# A nanobody against the helical face of MntR

MntR is a bacterial transcriptional regulator that senses manganese. The surface covered by this nanobody is mostly helical, with many acidic side chains, a few basic and nonpolar ones, and a short loop where the backbone is open to hydrogen bonding.

Target sequence: MPDSLSASKQDYLETILDFSQETGVARSVDIARTLGVSRASVNKSLGALRDSGLVEHEHYGNIRLTTVGLKMARAVRARHNALKMFLTEILGVDEETAEHDACRMEHAISRTTAQKLEEYLASLKK

Starting nanobody: QVQLVETGGGLVQPGGSLKLSCAASGSIYRFLNMGWYRQAPGKQRELVATMNRYGDTDSEDSVKGRFTISRDNAKNTVYLQMNSLKPEDTAVYYCNAIKRPGTIKDYWGQGTQVTVSS

A model of the two together, with the target as the first chain:
């Protein structure tokens, strides 16, 4: 798929992943606070993510990732990690600068470029 | 690790203005959300205003139109411009930041006192 998911929606998926890993469930109020957006905006974005097959609404405001949503959330996180590894291990950038730059880069590069970077880094582990 | 340092508090008369600053020890691009909370004596800490890294803001209704949150990414600083201050705005104001990647973590400053009295 092309990079059709906005940077904001990628943050939604990763945030849902974090809460799912810690407590087993994400709630719209926690997402709203974490992402600094209104409850109405969260509900609208979750609706769009549900319509795209990435999340499911459960009873009592609980949100979980679908199988496809989980794969996508993990891909977003892997992109950040790959960028940080490239900056620190290949370019020798210090840890704090690399974290700063990776955070800026991860939403700016295409999925294609990120995948090529991940493949390149994987090839070096031989 | 992450340090948040608030400045700009003080004593001001009703109707006056103050500008609070929160300087972060590193890049604020790391934070999903930054902003300000306040706590008056004997009360719970409450939201004042926040801004996420896309520029979206949220604020308490009682401060809308009077307080403006802004940021300077180059200085790693978030600001709260407080106008038309009222005695009920008296509180300790805390800077807050929420960080990724990995586990979502809250970071808090030590707070700065704002006192509005004649």
């Amino acid at each position: 798929m092309p990079d059709s998911l906005s940077a904001s929606k990628q943050d939604y998926l990763e945030t849902i992943l974090d809460f799912s890993q810690e407590t087993g469930v994400a709630r719209s109020v926690d997402i709203a606070r974490t992402l600094g957006v209104s409850r109405a905006s969260v509900n609208k974005s979750l609706g769009a993510l549900r319509d795209s097959g990435l999340v499911e609404h459960e009873h009592y405001g609980n949100i979980r990732l679908t199988t496809v949503g989980l794969k996508m959330a993990r891909a977003v996180r892997a992109r950040h990690n790959a960028l940080k590894m490239f900056l620190t291990e290949i370019l020798g950038v210090d840890e704090e600068t690399a974290e700063h730059d990776a955070c800026r880069m991860e939403h700016a590069i295409s999925r294609t470029t990120a995948q090529k970077l991940e493949e390149y880094l994987a090839s070096l582990k031989k | 690790q992450v340090q948040l340092v608030e400045t700009g508090g003080g004593l001001v008369q009703p109707g006056g203005s103050l500008k609070l600053s929160c300087a972060a020890s590193g890049s604020i691009y790391r934070f999903l959300n930054m902003g300000w909370y306040r706590q008056a004596p004997g009360k719970q800490r409450e939201l004042v205003a926040t801004m996420n890294r896309y520029g979206d803001t949220d604020s308490e209704d009682s401060v809308k139109g009077r307080f403006t949150i802004s940021r300077d990414n180059a200085k790693n600083t978030v600001y709260l411009q407080m106008n038309s201050l009222k005695p009920e705005d008296t509180a300790v104001y805390y800077c807050n930041a929420i960080k990724r990647p990995g586990t979502i973590k809250d970071y808090w400053g030590q707070g700065t006192q704002v006192t509005v009295s004649s």

All structures and binding changes here come from prediction rather than measurement. Residues are numbered sequentially along each chain, not by an antibody convention. Each variant is built on the template, the best design up to that point, and is compared with it.

In the starting model, the binder's CDR1 loop reaches from target H100 to target G36. CDR2 lies against target A7, S8 and D11 and against L35 and V37, while CDR3 covers target E14, D18, F19, R33 and T34.

## CDR3 and CDR2 along the acidic helix and the short loop

The I104H variant, modelled in complex with the target, is seemingly a weaker binder. In the template, I104 of CDR3 rests against target D18, F19 and T34, whereas the histidine variant cannot be placed reliably. A flat, polar imidazole is probably a poor replacement for an aliphatic side chain beside the target's phenylalanine ring.

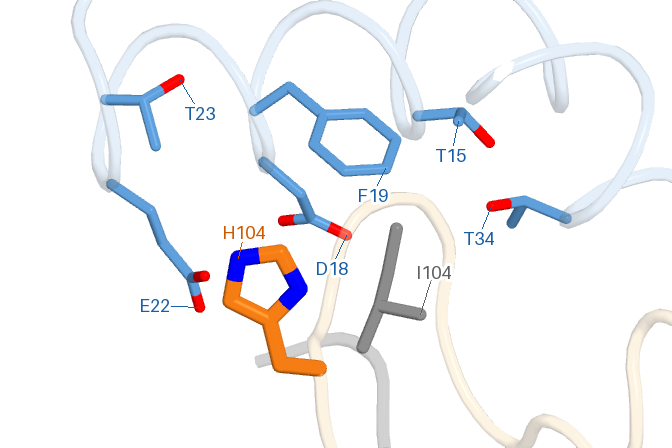
I104H is overlaid on the template's pose near target D18, F19 and T34, with the old side chain in gray, the new one in orange and target residues in blue. In every panel, a dashed line is a polar contact in that particular model; the description keeps to bonds found in a majority of the models.

R53F is predicted to make the binder less sticky toward the target. R53, in CDR2, forms a salt bridge with target D11, and with phenylalanine there the complex has no dependable geometry. The likely cost is the positive charge, since a neutral ring cannot pair with a carboxylate.

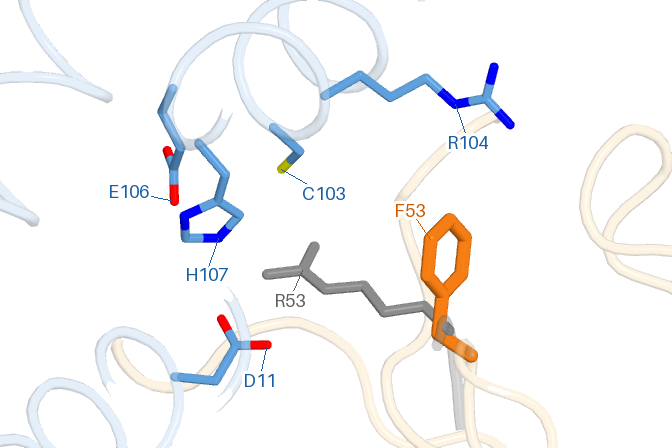
R53F is shown with target D11, C103, R104, E106 and H107.

For N52Y, predicted binding is sharply down. The small amide of N52 in CDR2 hydrogen-bonds to the backbone of target L35, at the entrance to the short loop. Such a bond requires a close approach, which a bulky tyrosine may prevent, although the variant's position is too uncertain to show a clash.

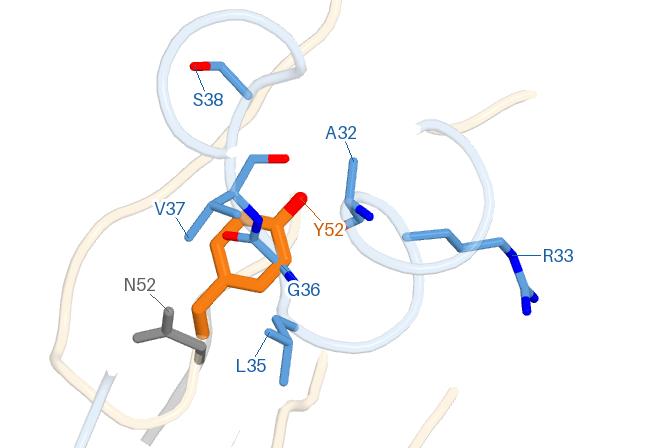
N52Y is overlaid on the template's pose beside target L35, G36 and V37.

Modelled with the target, R53W appears to bind more weakly. It gives up the salt bridge to target D11, and no convincing arrangement takes its place. Tryptophan offers more surface than phenylalanine and can donate a hydrogen bond, but apparently neither makes up for the missing charge.

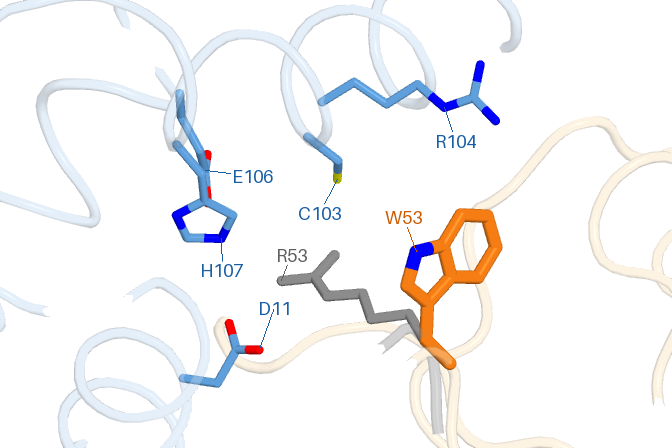
R53W is shown among target D11, C103, R104, E106 and H107.

K99R leaves the binder about as sticky as before in the prediction. Neither lysine nor arginine at this CDR3 position keeps up any contact with the target, so an exchange that preserves charge has little to act on. The template retains K99.

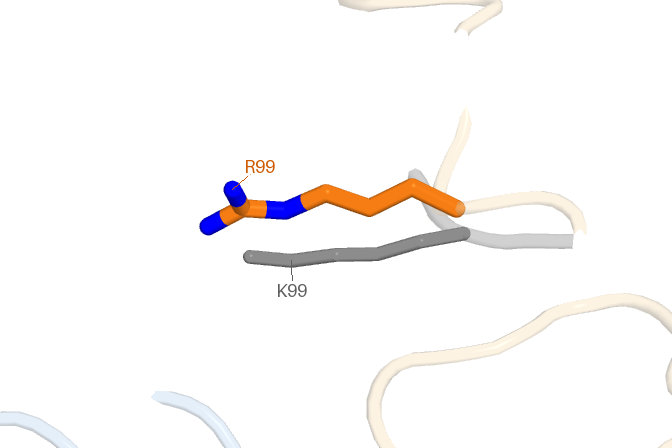
K99R is shown with no target residue near enough to draw.

The call for Y54T is that computed binding falls. Y54 of CDR2 lies against target A7, S8 and D11, and hydrogen-bonds to both D11 and the A7 backbone. The threonine variant finds no well-defined placement. Threonine keeps a hydroxyl, but it is presumably too short to reproduce the reach and packing of tyrosine.

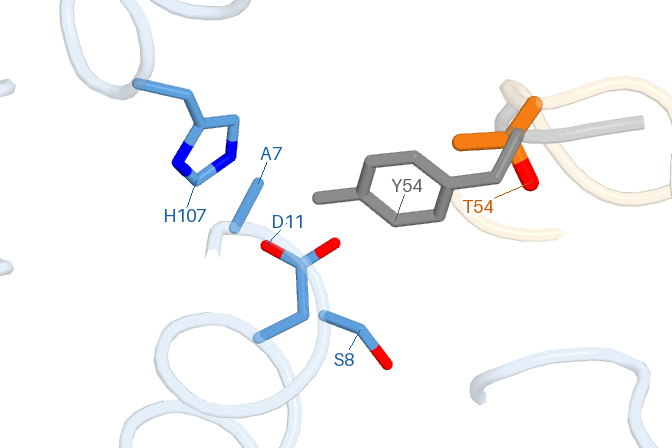
Y54T is shown with target A7, S8, D11 and H107.

The G26Q/R30T/Y54I variant is modelled as a weaker binder. In the template's CDR1, G26 only grazes target E96, and R30 grazes target E96, E99 and C103. Y54 has far more to lose, and isoleucine supplies neither its ring nor its hydroxyl. That makes Y54I a natural suspect, but the substitutions arrive together and the resulting complex is uncertain, so the blame cannot be assigned.

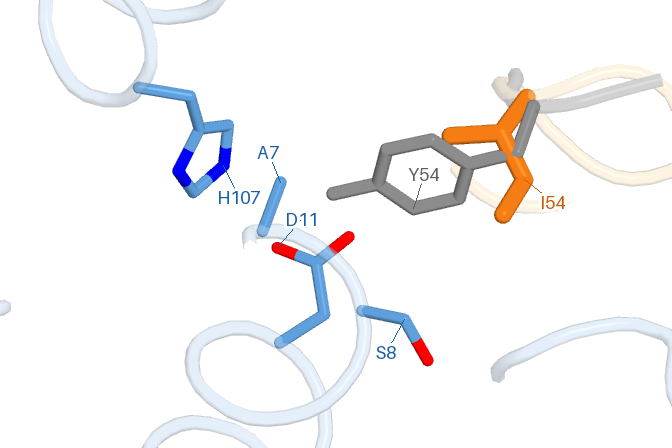
Y54I, from G26Q/R30T/Y54I, is shown with target A7, S8, D11 and H107.

D58V is predicted to render the binder stickier toward the target. D58, in CDR2, only brushes target V37, whereas valine settles against it. Binder N52 also gains packing against target G36 and a hydrogen bond to its backbone. A nonpolar neighbour plausibly suits V37 better than a carboxylate does, letting CDR2 sit more snugly on the loop. D58V enters the template.

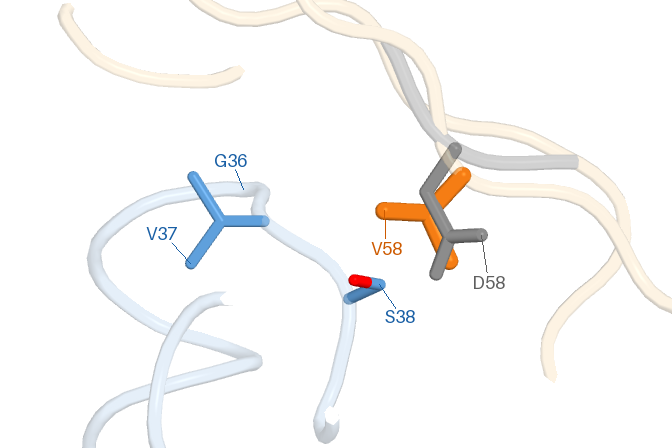
D58V is shown beside target G36, V37 and S38.

## CDR1, from target H100 to target R33

For Y29F/R30F/N33D, predicted binding drops steeply. In this template Y29 leans on target H100 and R30 just reaches it, while N33 hydrogen-bonds to the backbone of target R33 and fits against target L35 and G36. The variant yields no trustworthy complex. Aspartate lacks the amide donor of asparagine and could be repelled by backbone carbonyls, but its effect cannot be separated from those of the phenylalanines.

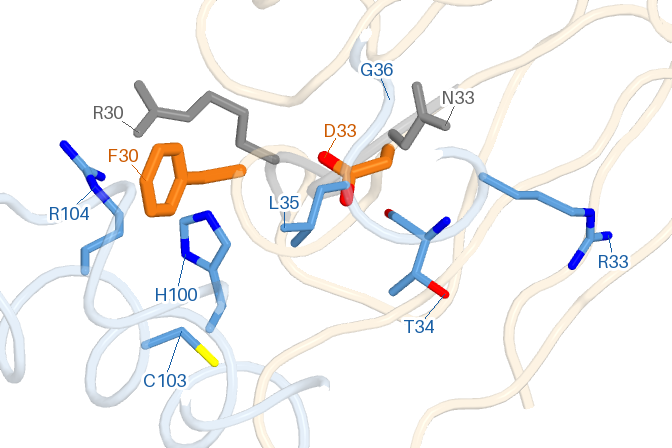
R30F and N33D, from Y29F/R30F/N33D, are overlaid on the template's pose near target R33, L35, G36 and H100.

The Y29D variant, modelled on the target, is seemingly a stronger binder. It surrenders the tyrosine's contact with target H100, and the aspartate has no consistent partner in this model, so the contacts do not explain the gain. The result does suggest that the aromatic ring is dispensable here. Y29D joins D58V in the template.

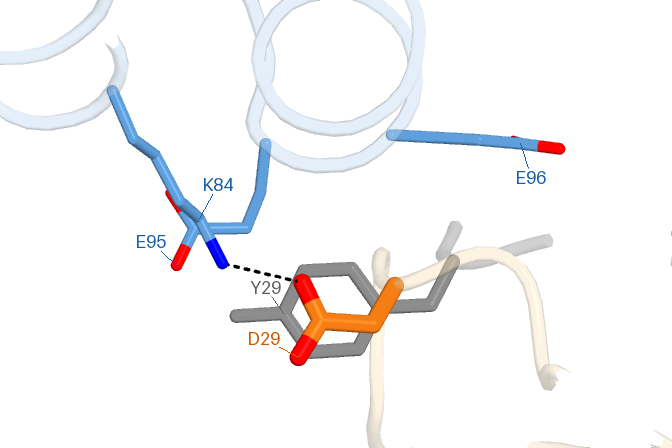
Y29D is shown with target K84, E95 and E96, with the earlier binder overlaid on the new pose.

N33S is expected to leave the binder less sticky. Serine only skims target R33, T34 and G36, without the backbone hydrogen bond that asparagine makes. The losses spread: binder Y37, in the framework, no longer bonds to target R33, and binder R100 loses its salt bridge to target D11 and its packing against E14. The reach of asparagine may thus help hold other parts of the interface in register.

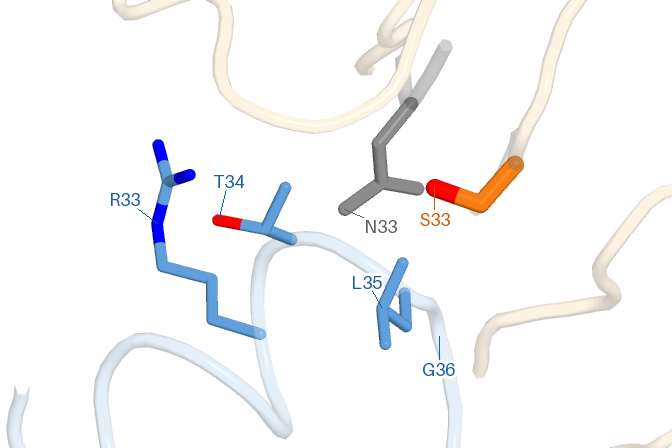
N33S is shown with target R33, T34, L35 and G36.

With I28R/N33Q/R100N, computed binding is down. Where I28 has no lasting contact, R28 hydrogen-bonds to target T97 and adds a backbone hydrogen bond with target H100. Q33 keeps the bond to the target R33 backbone and the contact with G36, but not that with L35. In CDR3, N100 trades salt bridges with target D11 and E14 for a hydrogen bond to target E99. Elsewhere, binder D56 comes against target V37, and binder I98 parts from target R33.

Losing arginine beside the acidic helix is a plausible cause, though it is not isolated here. New hydrogen bonds alone are evidently no guarantee of a better prediction.

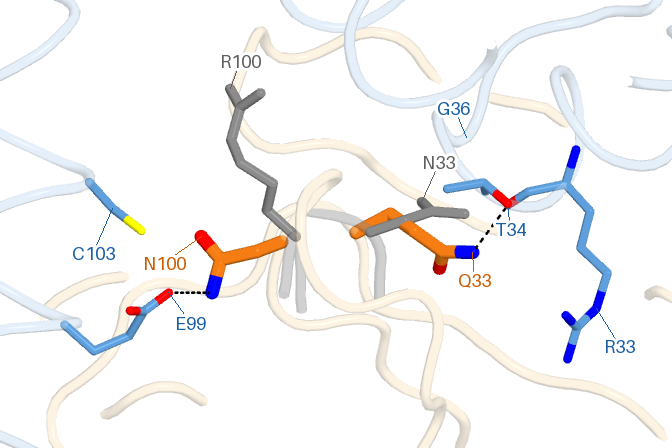
R100N and N33Q, from I28R/N33Q/R100N, are shown with target R33, G36 and E99, with the earlier binder overlaid on the new pose.

## Around the helix bearing target E95 to H107

The D56E/P101R/I104L variant appears in the model to be a stronger binder. E56, like D56 in the template, makes only glancing contact with target G36 and V37. P101 has no regular partner, but R101 forms salt bridges with target E95 and E96 and lies along E99, despite the like charge of target K84 nearby. L104 covers target D18, F19 and T34, where I104 in this template meets only F19. Binder R100 gains a hydrogen bond to target T15 and loses its bridge to D11.

Both the new charge pairing and the broader aliphatic contact could contribute, and neither can be credited alone. All three substitutions pass into the template.

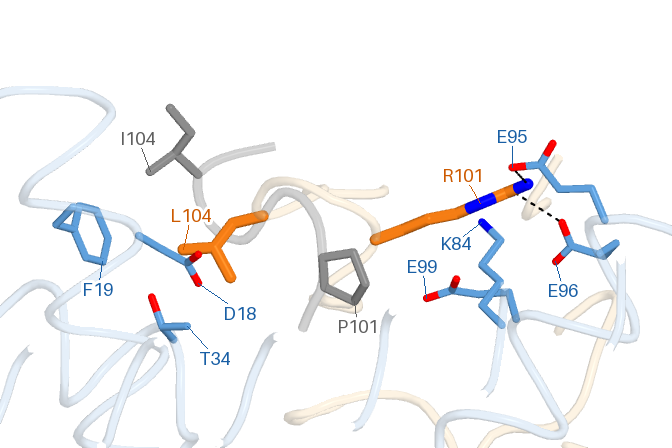
I104L and P101R, from D56E/P101R/I104L, are shown with target D18, F19, T34, E95 and E96, with the earlier binder overlaid on the new pose.

R30I makes the binder stickier, according to the prediction. R30 of CDR1 touches and hydrogen-bonds to target H100. Isoleucine forgoes that bond but nestles against both H100 and C103, and binder R100 recovers its salt bridge to target D11. A compact hydrophobic group probably suits the histidine ring and cysteine sulfur, and it also removes a positive charge from the vicinity of target R104. R30I is carried forward.

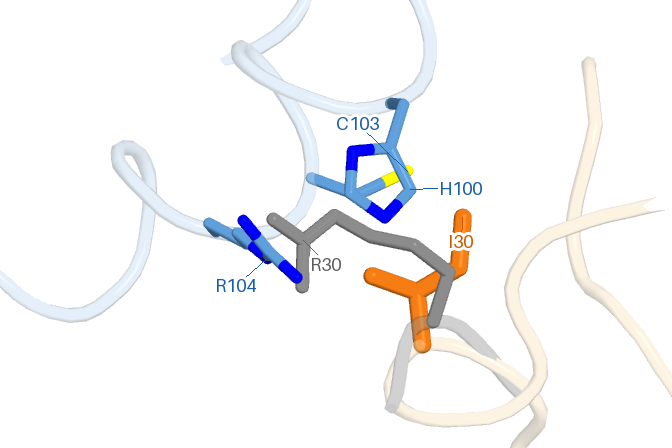
R30I is shown with target H100, C103 and R104.

## The charged flanks of the site

For G55D, predicted binding is essentially flat. This CDR2 position does not engage the target as either glycine or aspartate, so the added carboxylate presumably stays in solvent. The template keeps G55.

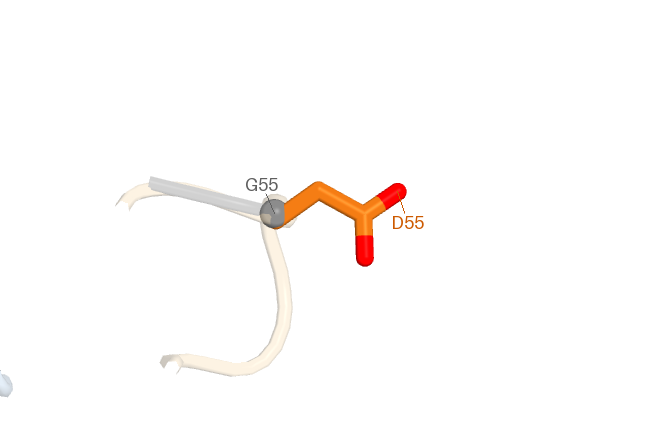
G55D is shown with no target residue within drawing distance.

The modelled R53K variant is seemingly no different as a binder. Lysine preserves the salt bridge to target D11. Set beside the phenylalanine and tryptophan variants, this suggests that the position needs a positive charge more than the particular shape of arginine. R53 stays in the template.

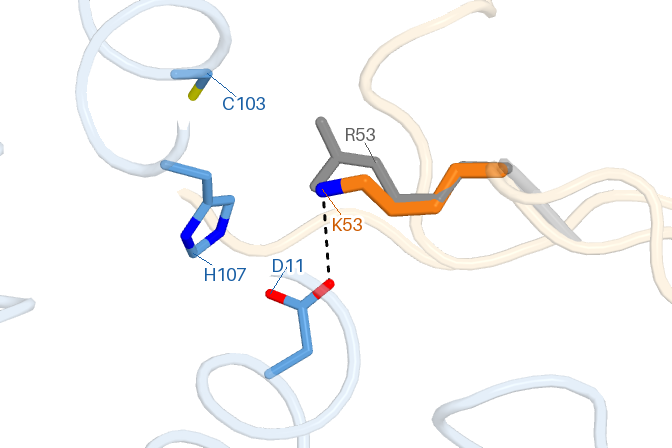
R53K is shown with target D11, C103 and H107.

G102E is computed to make the binder less sticky. G102 of CDR3 lightly touches target D18 and R77, while glutamate finds no stable partner, and the surrounding contacts shift. Binder L32 now meets target D11, binder R100 pairs with target E106, and binder R101 pairs with target E14. Meanwhile, binder I30 leaves target C103, R100 stops packing against E14, and binder D29 loses a hydrogen bond to target H100 that it has in the current template. Glycine's small size or flexibility may be what lets CDR3 lie as it does, and it is retained.

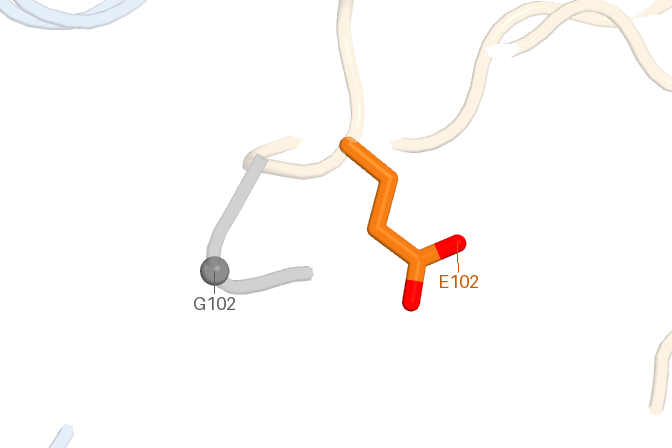
G102E is shown with the earlier binder overlaid on the new pose and no target residue close enough to draw.

The call for D29S/R101F/D106E is a fall in predicted binding. In the template, D29 hydrogen-bonds to target H100 and forms a salt bridge with target R104, and serine does neither. F101 scarcely reaches target E95, giving up the arginine's bridges to E95 and E96. Binder E106 keeps the salt bridge that D106 makes with target R33. In addition, binder S27 loses contact with target H100, and binder R100 loses its bridge to target D11. The lost charge pairs are a reasonable explanation, but the share of each substitution is unknown, and none is adopted.

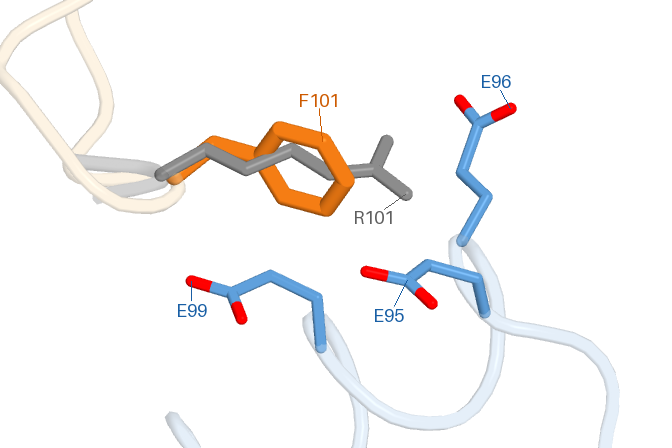
R101F, from D29S/R101F/D106E, is shown with target E95, E96 and E99.

## The interface as a whole

The best design carries Y29D/R30I/D56E/D58V/P101R/I104L. It is predicted to bind far better than the starting nanobody, and its interface is modelled with confidence.

Final sequence: QVQLVETGGGLVQPGGSLKLSCAASGSIDIFLNMGWYRQAPGKQRELVATMNRYGETVSEDSVKGRFTISRDNAKNTVYLQMNSLKPEDTAVYYCNAIKRRGTLKDYWGQGTQVTVSS

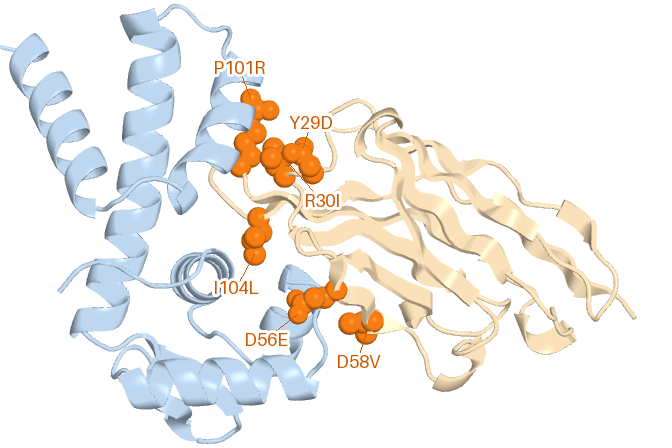
The final complex is shown with the target in pale blue, the binder in pale orange and the side chains that differ from the start as orange spheres.

The predictions favor a binder that meets MntR's acidic patches with positive charge. Binder position 53 accepts arginine or lysine opposite target D11. R100 pairs with target D11, E14 and D18, and R101 with target E95 and E96, although these arginines are varied only alongside other substitutions. Where the target is basic the pattern reverses, with binder D29 facing target R104 and binder D106 facing target R33.

At the short loop and the helix end before it, the models favor asparagines at binder positions 33 and 52, which bond to the target backbone. Tyrosine at 54 supplies both packing and hydrogen bonds around target A7, S8 and D11. Aliphatic side chains suit the nonpolar spots: valine at 58 against target V37, isoleucine at 30 against target H100 and C103, and leucine or isoleucine at 104 against target F19.

In the binder, the predictions argue against aromatic rings at 53, tyrosine at 52, shortened side chains at 33 and 54, histidine at 104 and glutamate in place of G102. The substitutions tried at 55 and 99, which lie out of contact with the target, make little predicted difference.